Biochemist: The target is a CobE/GbiG C-terminal domain-containing protein, possibly just one domain of it, and the binder is a 65-residue minibinder.

Target sequence: MTALWVGFGCRAGCSAQALHDLLEQTLLEHDLPWADVRGIASIDMKAHEPGLVALAERLGLPFATYSPEALAPYQDRLSHHSARSFAATGCLGVSESAALAMAEDGIQCASMLRVSRRHSAVATLAIACTEPHRGCTQRST

Starting binder: MTAEEAARRIERMLEAVLRAGRSPEHVKRAQGYVVEAMEQVLPEDAREELRRMVREIARRLEARR

The predicted pose of the binder on its target:
């Protein structure tokens, strides 16, 4: 059982249902169980995006957002590099960066992208986990 | 977006990558990705200007280690 951390980017006003559909499709396509999903993440400018807030509530999961500065360390690890995203947010890819950041939040082990950036008409999604070849030390404090 | 505006945003990102303690190798990789991405949306005459400004930014950041 591997904890999965989901990063989202979305257009303003993207519905919770549209976000849910993209996640559900992704989990099915990659044979990943809903029970392994431990949280959803995005960038700080989306902290109050109604669809994301509503999705987190629907799923009973933590929702965290990260500043562009907190996401900056992950820019060299992205599979997709978007000029539009960078111009809008300061981050080359919100979904992948946020997923990696959440997977590493408070943990002293490396994360990896389990599912690289996917998109719909209104949203992007990526999923991260800790690296399967290394043990992880849980945060003590 | 102008080359100058893009360069300022790139500098901010690279400063944050450096402050996070990322190795010089990782900083250089992030720099390459963001320059390549921005060149795809800038006019040709702005691309050379961007590259010059980013090289200067990289020099300054490397001096700070």

What is the site like?

Structural biologist: It is mostly helical. Target residues A83, F86, A87 and L92 offer nonpolar surface, while A72 and P73 lie among the polar E69, Q75, D76 and R77. The binder faces them with two helices and their connecting loop. Every structure here is computed, and every binding outcome is inferred from those structures rather than measured.

Biochemist: Binder A6, in the first helix, only grazes target F86. Briefly, what does A6K do to binding?

Structural biologist: It is predicted to impair it severely, so the starting design remains our baseline. No reliable bound arrangement emerges. Lysine may be too long and too charged for that nonpolar neighbourhood.

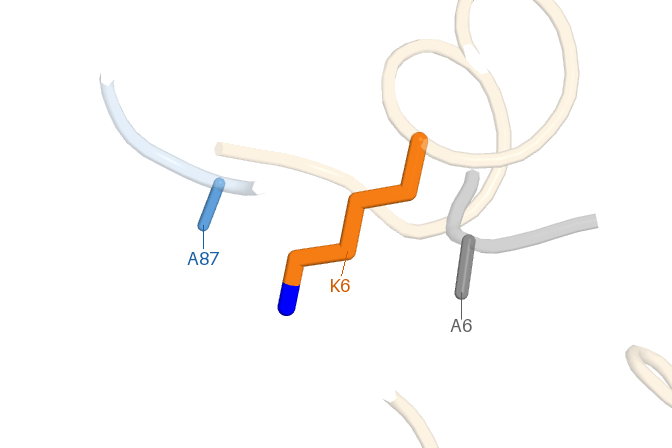
Binder substitution A6K near target A87, with the old side chain gray, the new one orange and the target blue. Here and below, any dashes link polar atoms that lie close in one sampled model; the description keeps to bonds found in a majority of the models.

Biochemist: Binder H26, in the second helix, rests against target D76 and hydrogen-bonds to it. Does the H26S variant outperform the baseline?

Structural biologist: Yes, it is predicted to, and H26S is carried forward. Serine keeps the hydrogen bond, although neither it nor binder R29 now packs against D76. A smaller side chain may fit more comfortably beside the aspartate.

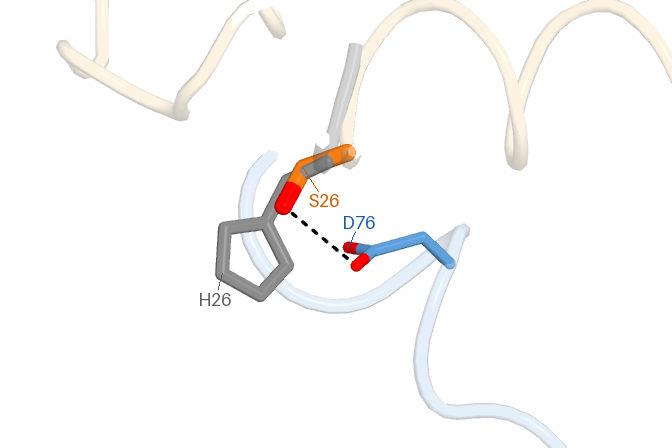
Binder substitution H26S beside target D76.

Biochemist: Binder A37, in the second helix, touches target H81 and A83. Is A37V better, worse or the same?

Structural biologist: About the same in predicted binding, so alanine stays. Valine meets the same residues, suggesting that its extra carbons fit but add little.

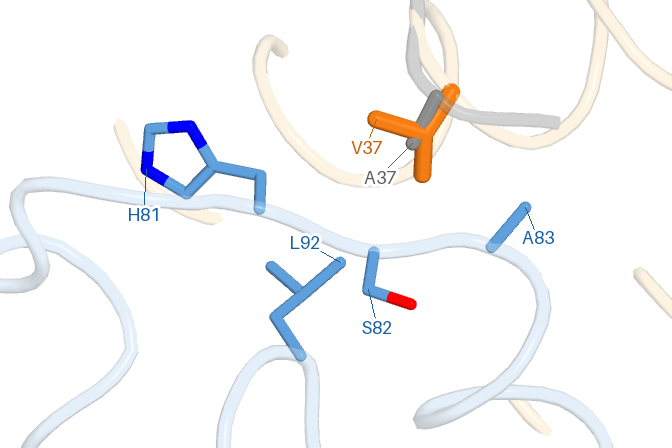
Binder substitution A37V with target H81, S82, A83 and L92.

Biochemist: In the baseline, binder R19 on the first helix forms a salt bridge with target E69. What's the verdict on R19T?

Structural biologist: Unfavourable, with weaker predicted binding. Threonine makes no lasting contact with the target, and the lost charge pair is a plausible cause. Other contacts change too: binder M13 gains target A72 and L92, for example, while binder Y33 leaves target D76 and binder M38 leaves target A83.

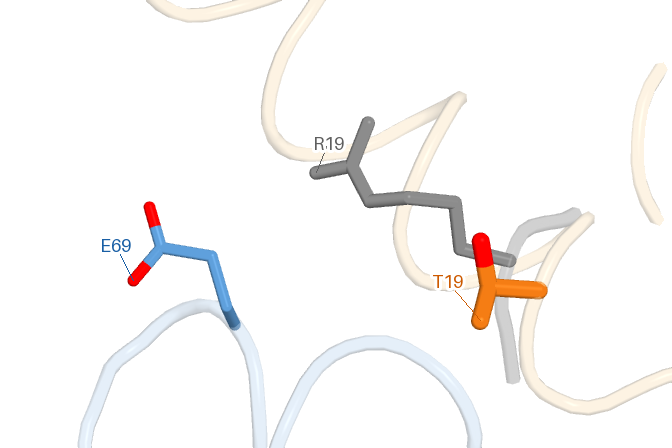
Binder substitution R19T beside target E69.

Biochemist: Binder V17, in the first helix, sits against target A72. Which way does V17R shift affinity?

Structural biologist: Sharply downward, in the prediction. The binder has no dependable placement, so I can only infer that a long, charged side chain fits poorly where compact valine meets alanine.

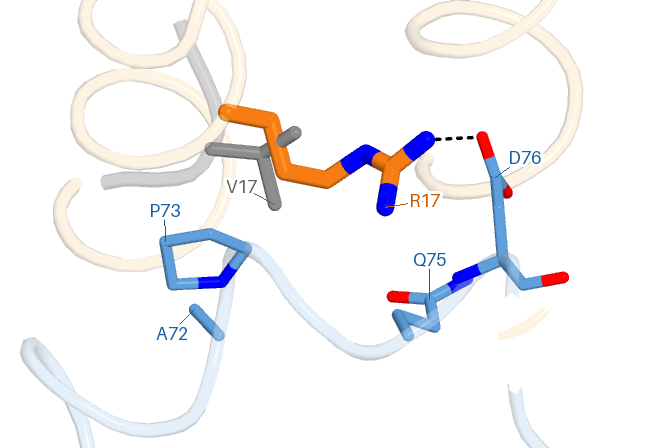
Binder substitution V17R with target A72, P73, Q75 and D76.

Biochemist: Binder Y33, in the second helix, lies against target D76 and H81. Is Y33R an upgrade?

Structural biologist: No, a predicted downgrade. Arginine keeps the H81 contact but loses D76, forming no salt bridge despite its opposite charge. The tyrosine ring probably covers this surface better than a flexible chain does.

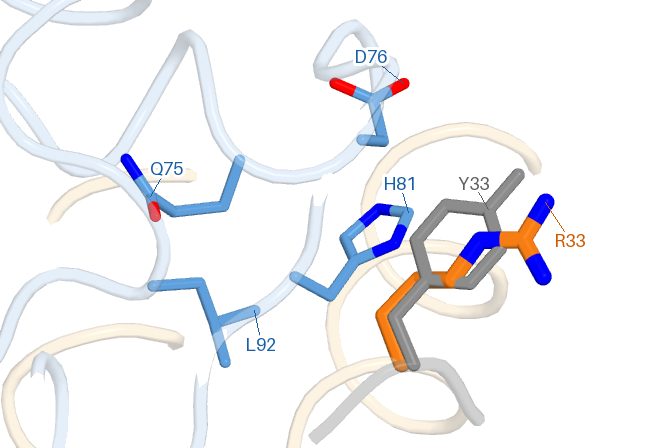
Binder substitution Y33R with target Q75, D76, H81 and L92.

Biochemist: Binder M13, in the first helix, contacts target Q75 and F86. In brief, how does M13Q affect binding?

Structural biologist: It has essentially no predicted effect, so methionine stays. Glutamine touches target A72 and F86, and new hydrogen bonds link binder R9 to the F86 backbone and the binder's S26 backbone to target Q75. Losses elsewhere may offset those gains, including binder I10's contact with F86 and the bridge from binder R19 to target E69.

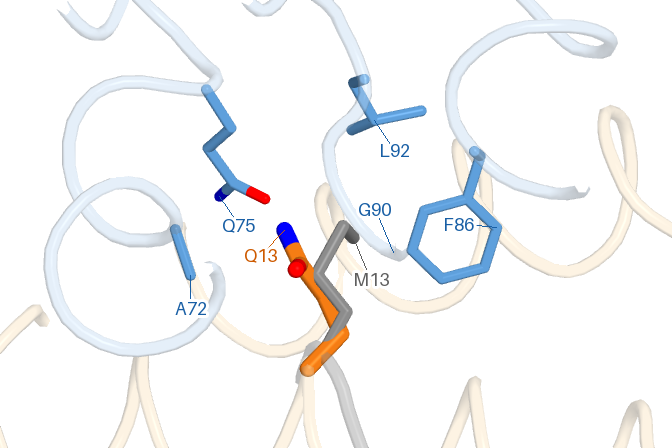
Binder substitution M13Q with target A72, Q75, F86, G90 and L92.

Biochemist: Binder A20, late in the first helix, touches target P73. Does A20R outperform the baseline?

Structural biologist: No, they are predicted to perform alike, and alanine is retained. Arginine keeps P73 and also reaches target A70, but forms no salt bridge. The position seems to have room for a long side chain without rewarding it.

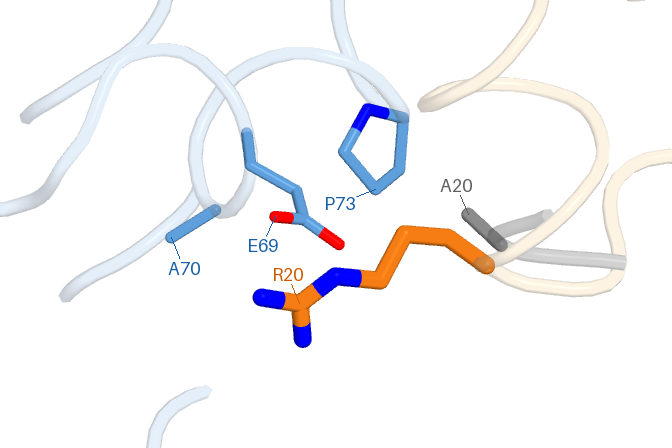
Binder substitution A20R with target E69, A70 and P73.

Biochemist: Binder S26 hydrogen-bonds to target D76. Is S26A better, worse or the same as the baseline?

Structural biologist: Better in predicted binding, and this variant becomes the baseline. Alanine gives up the hydrogen bond and simply nestles against D76. That bond may be worth little when water can replace it, and alanine also favours a helix more than serine or histidine does.

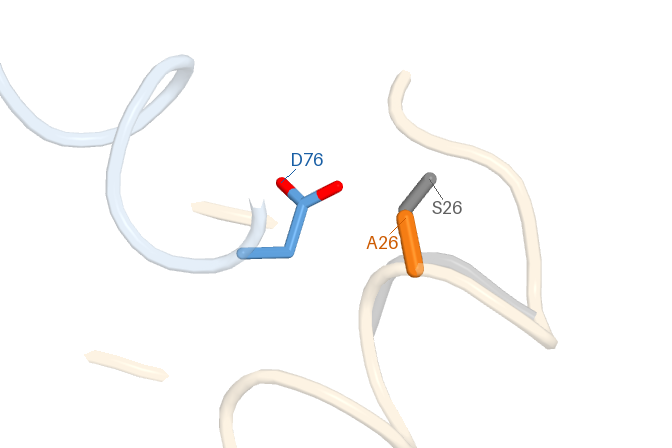
Binder substitution S26A beside target D76.

Biochemist: Binder R29, in the second helix, makes a salt bridge with target D76. What's the verdict on R29Q?

Structural biologist: Unfavourable: modelled binding weakens. Glutamine still touches D76 but cannot pair with its charge, which suggests that the positive charge matters more here than contact alone.

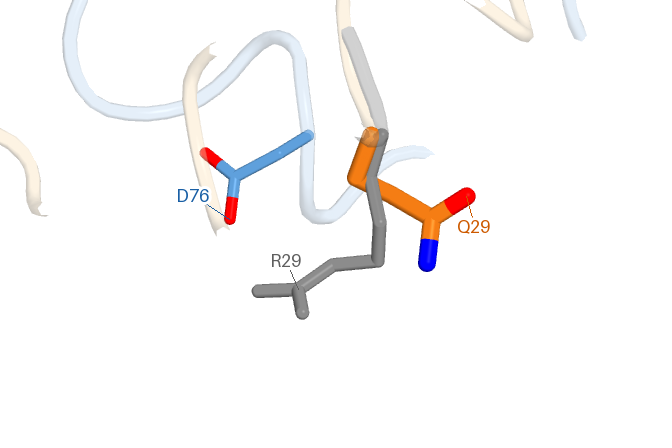
Binder substitution R29Q beside target D76.

Biochemist: Binder A26 now rests against target D76. In which direction does A26Q move affinity?

Structural biologist: Downward; affinity is expected to drop. Glutamine also rests against D76, so the contacts don't explain the difference. With alanine ahead of serine, and serine ahead of histidine, a preference for a small, helix-friendly residue seems likely.

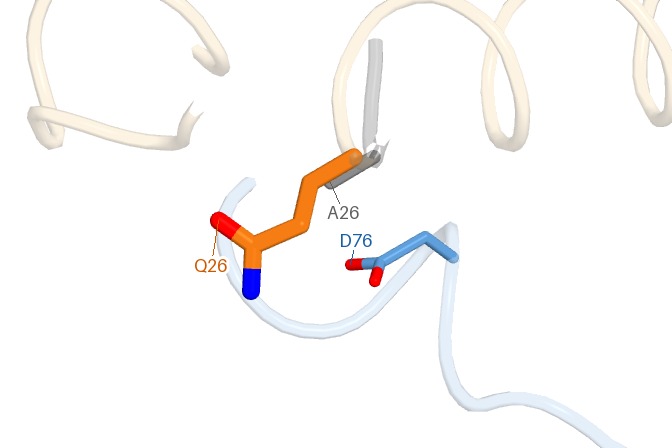
Binder substitution A26Q beside target D76.

Biochemist: In this baseline, binder M13 touches target Q75, F86 and L92. Is M13L an upgrade?

Structural biologist: No, the prediction is a downgrade. Leucine keeps Q75 and F86 but misses L92. Since glutamine is tolerated on the earlier baseline, reach and flexibility may count for more here than hydrophobicity alone.

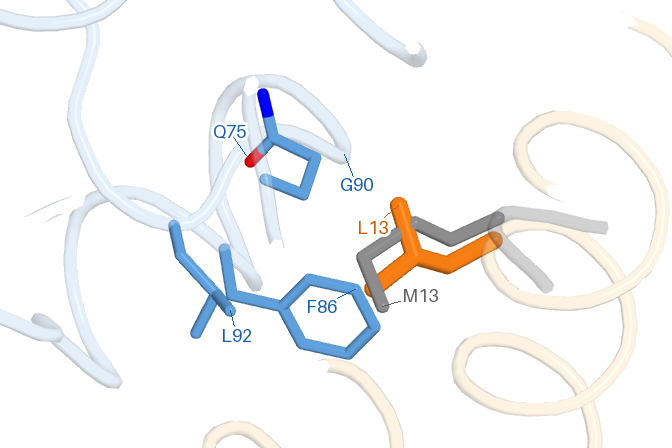
Binder substitution M13L with target Q75, F86, G90 and L92.

Biochemist: Binder V34, in the second helix, sits against target F86 and L92. Briefly, V34L and binding?

Structural biologist: It greatly impairs predicted binding, leaving no trustworthy model of the complex. Both side chains are nonpolar, so size or shape is the likely problem. Leucine may overfill a space that valine fits closely.

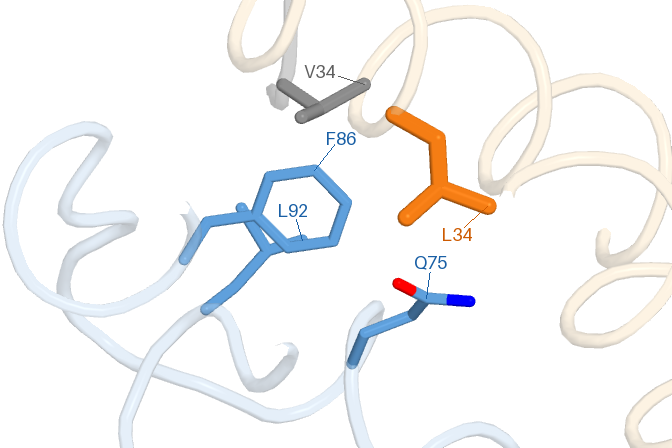
Binder substitution V34L with target Q75, F86 and L92.

Biochemist: Binder R29 pairs with target D76 in the baseline. Does the R29D variant outperform it?

Structural biologist: No, it is predicted to underperform by a wide margin. Aspartate finds no stable partner and the binder shifts. Binder A30 and Y33 come away from D76, although some contacts appear, such as binder R12 with target E69. Repulsion between the aspartates would explain why reversing the charge costs more than removing it.

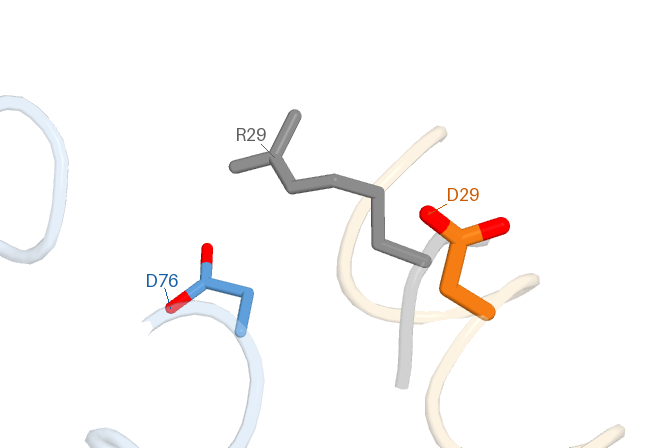
Binder substitution R29D beside target D76.

Biochemist: Binder M38, in the second helix, contacts target A83 and F86. Is M38W better, worse or the same?

Structural biologist: Far worse in predicted binding. Tryptophan keeps both partners and adds target A87, so the contacts alone don't account for it. Its rigid bulk may be awkward where methionine can adapt.

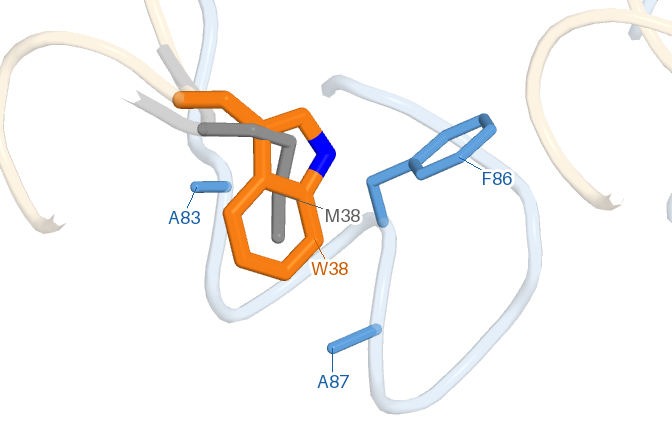
Binder substitution M38W with target A83, F86 and A87.

Biochemist: With alanine at binder position 26, binder V17 touches target A72 and Q75. Which way does V17R shift affinity on this baseline?

Structural biologist: Predicted affinity again falls steeply, and no convincing bound arrangement appears. The same result on both baselines suggests that the difficulty lies with arginine at this position.

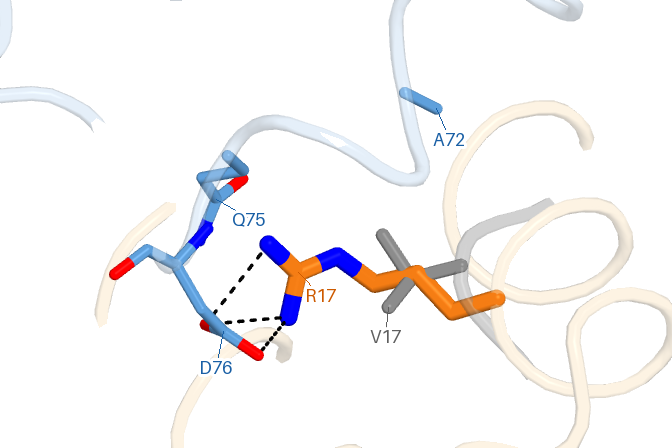
Binder substitution V17R with target A72, Q75 and D76.

Biochemist: Which design comes out best overall?

Structural biologist: The one reached through H26S and then S26A. It differs from the start only by H26A, yet its predicted binding is far better, and its interface is modelled with confidence.

Final binder: MTAEEAARRIERMLEAVLRAGRSPEAVKRAQGYVVEAMEQVLPEDAREELRRMVREIARRLEARR

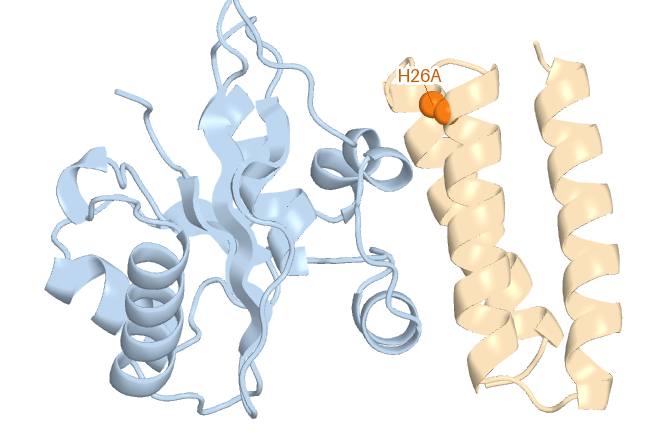
The whole final complex, with the target pale blue, the binder pale orange and the H26A side chain as orange spheres.

Biochemist: So what does this target want from a binder?

Structural biologist: The predictions favour closely fitted, largely nonpolar side chains around target A83, F86 and L92. On the binder, that means valine at 34, flexible methionine at 38, and methionine at 13, where glutamine is also tolerated. Binder M1, R9, I10 and V41 extend this patch, though no variant tests them.

Around target D76, they favour a small alanine at binder position 26, a positive arginine at 29 and a tyrosine ring at 33. Binder A30 touches D76 and binder R22 forms another salt bridge with it, both untested. Arginine is also preferred to threonine at binder position 19, opposite target E69.

The things to avoid on the binder are long, positive side chains at 6 and 17, extra bulk at 26, 34 and 38, leucine at 13, arginine at 33, and loss or especially reversal of the charge at 29. Positions 20 and 37 accept the larger residues tried, with no predicted gain.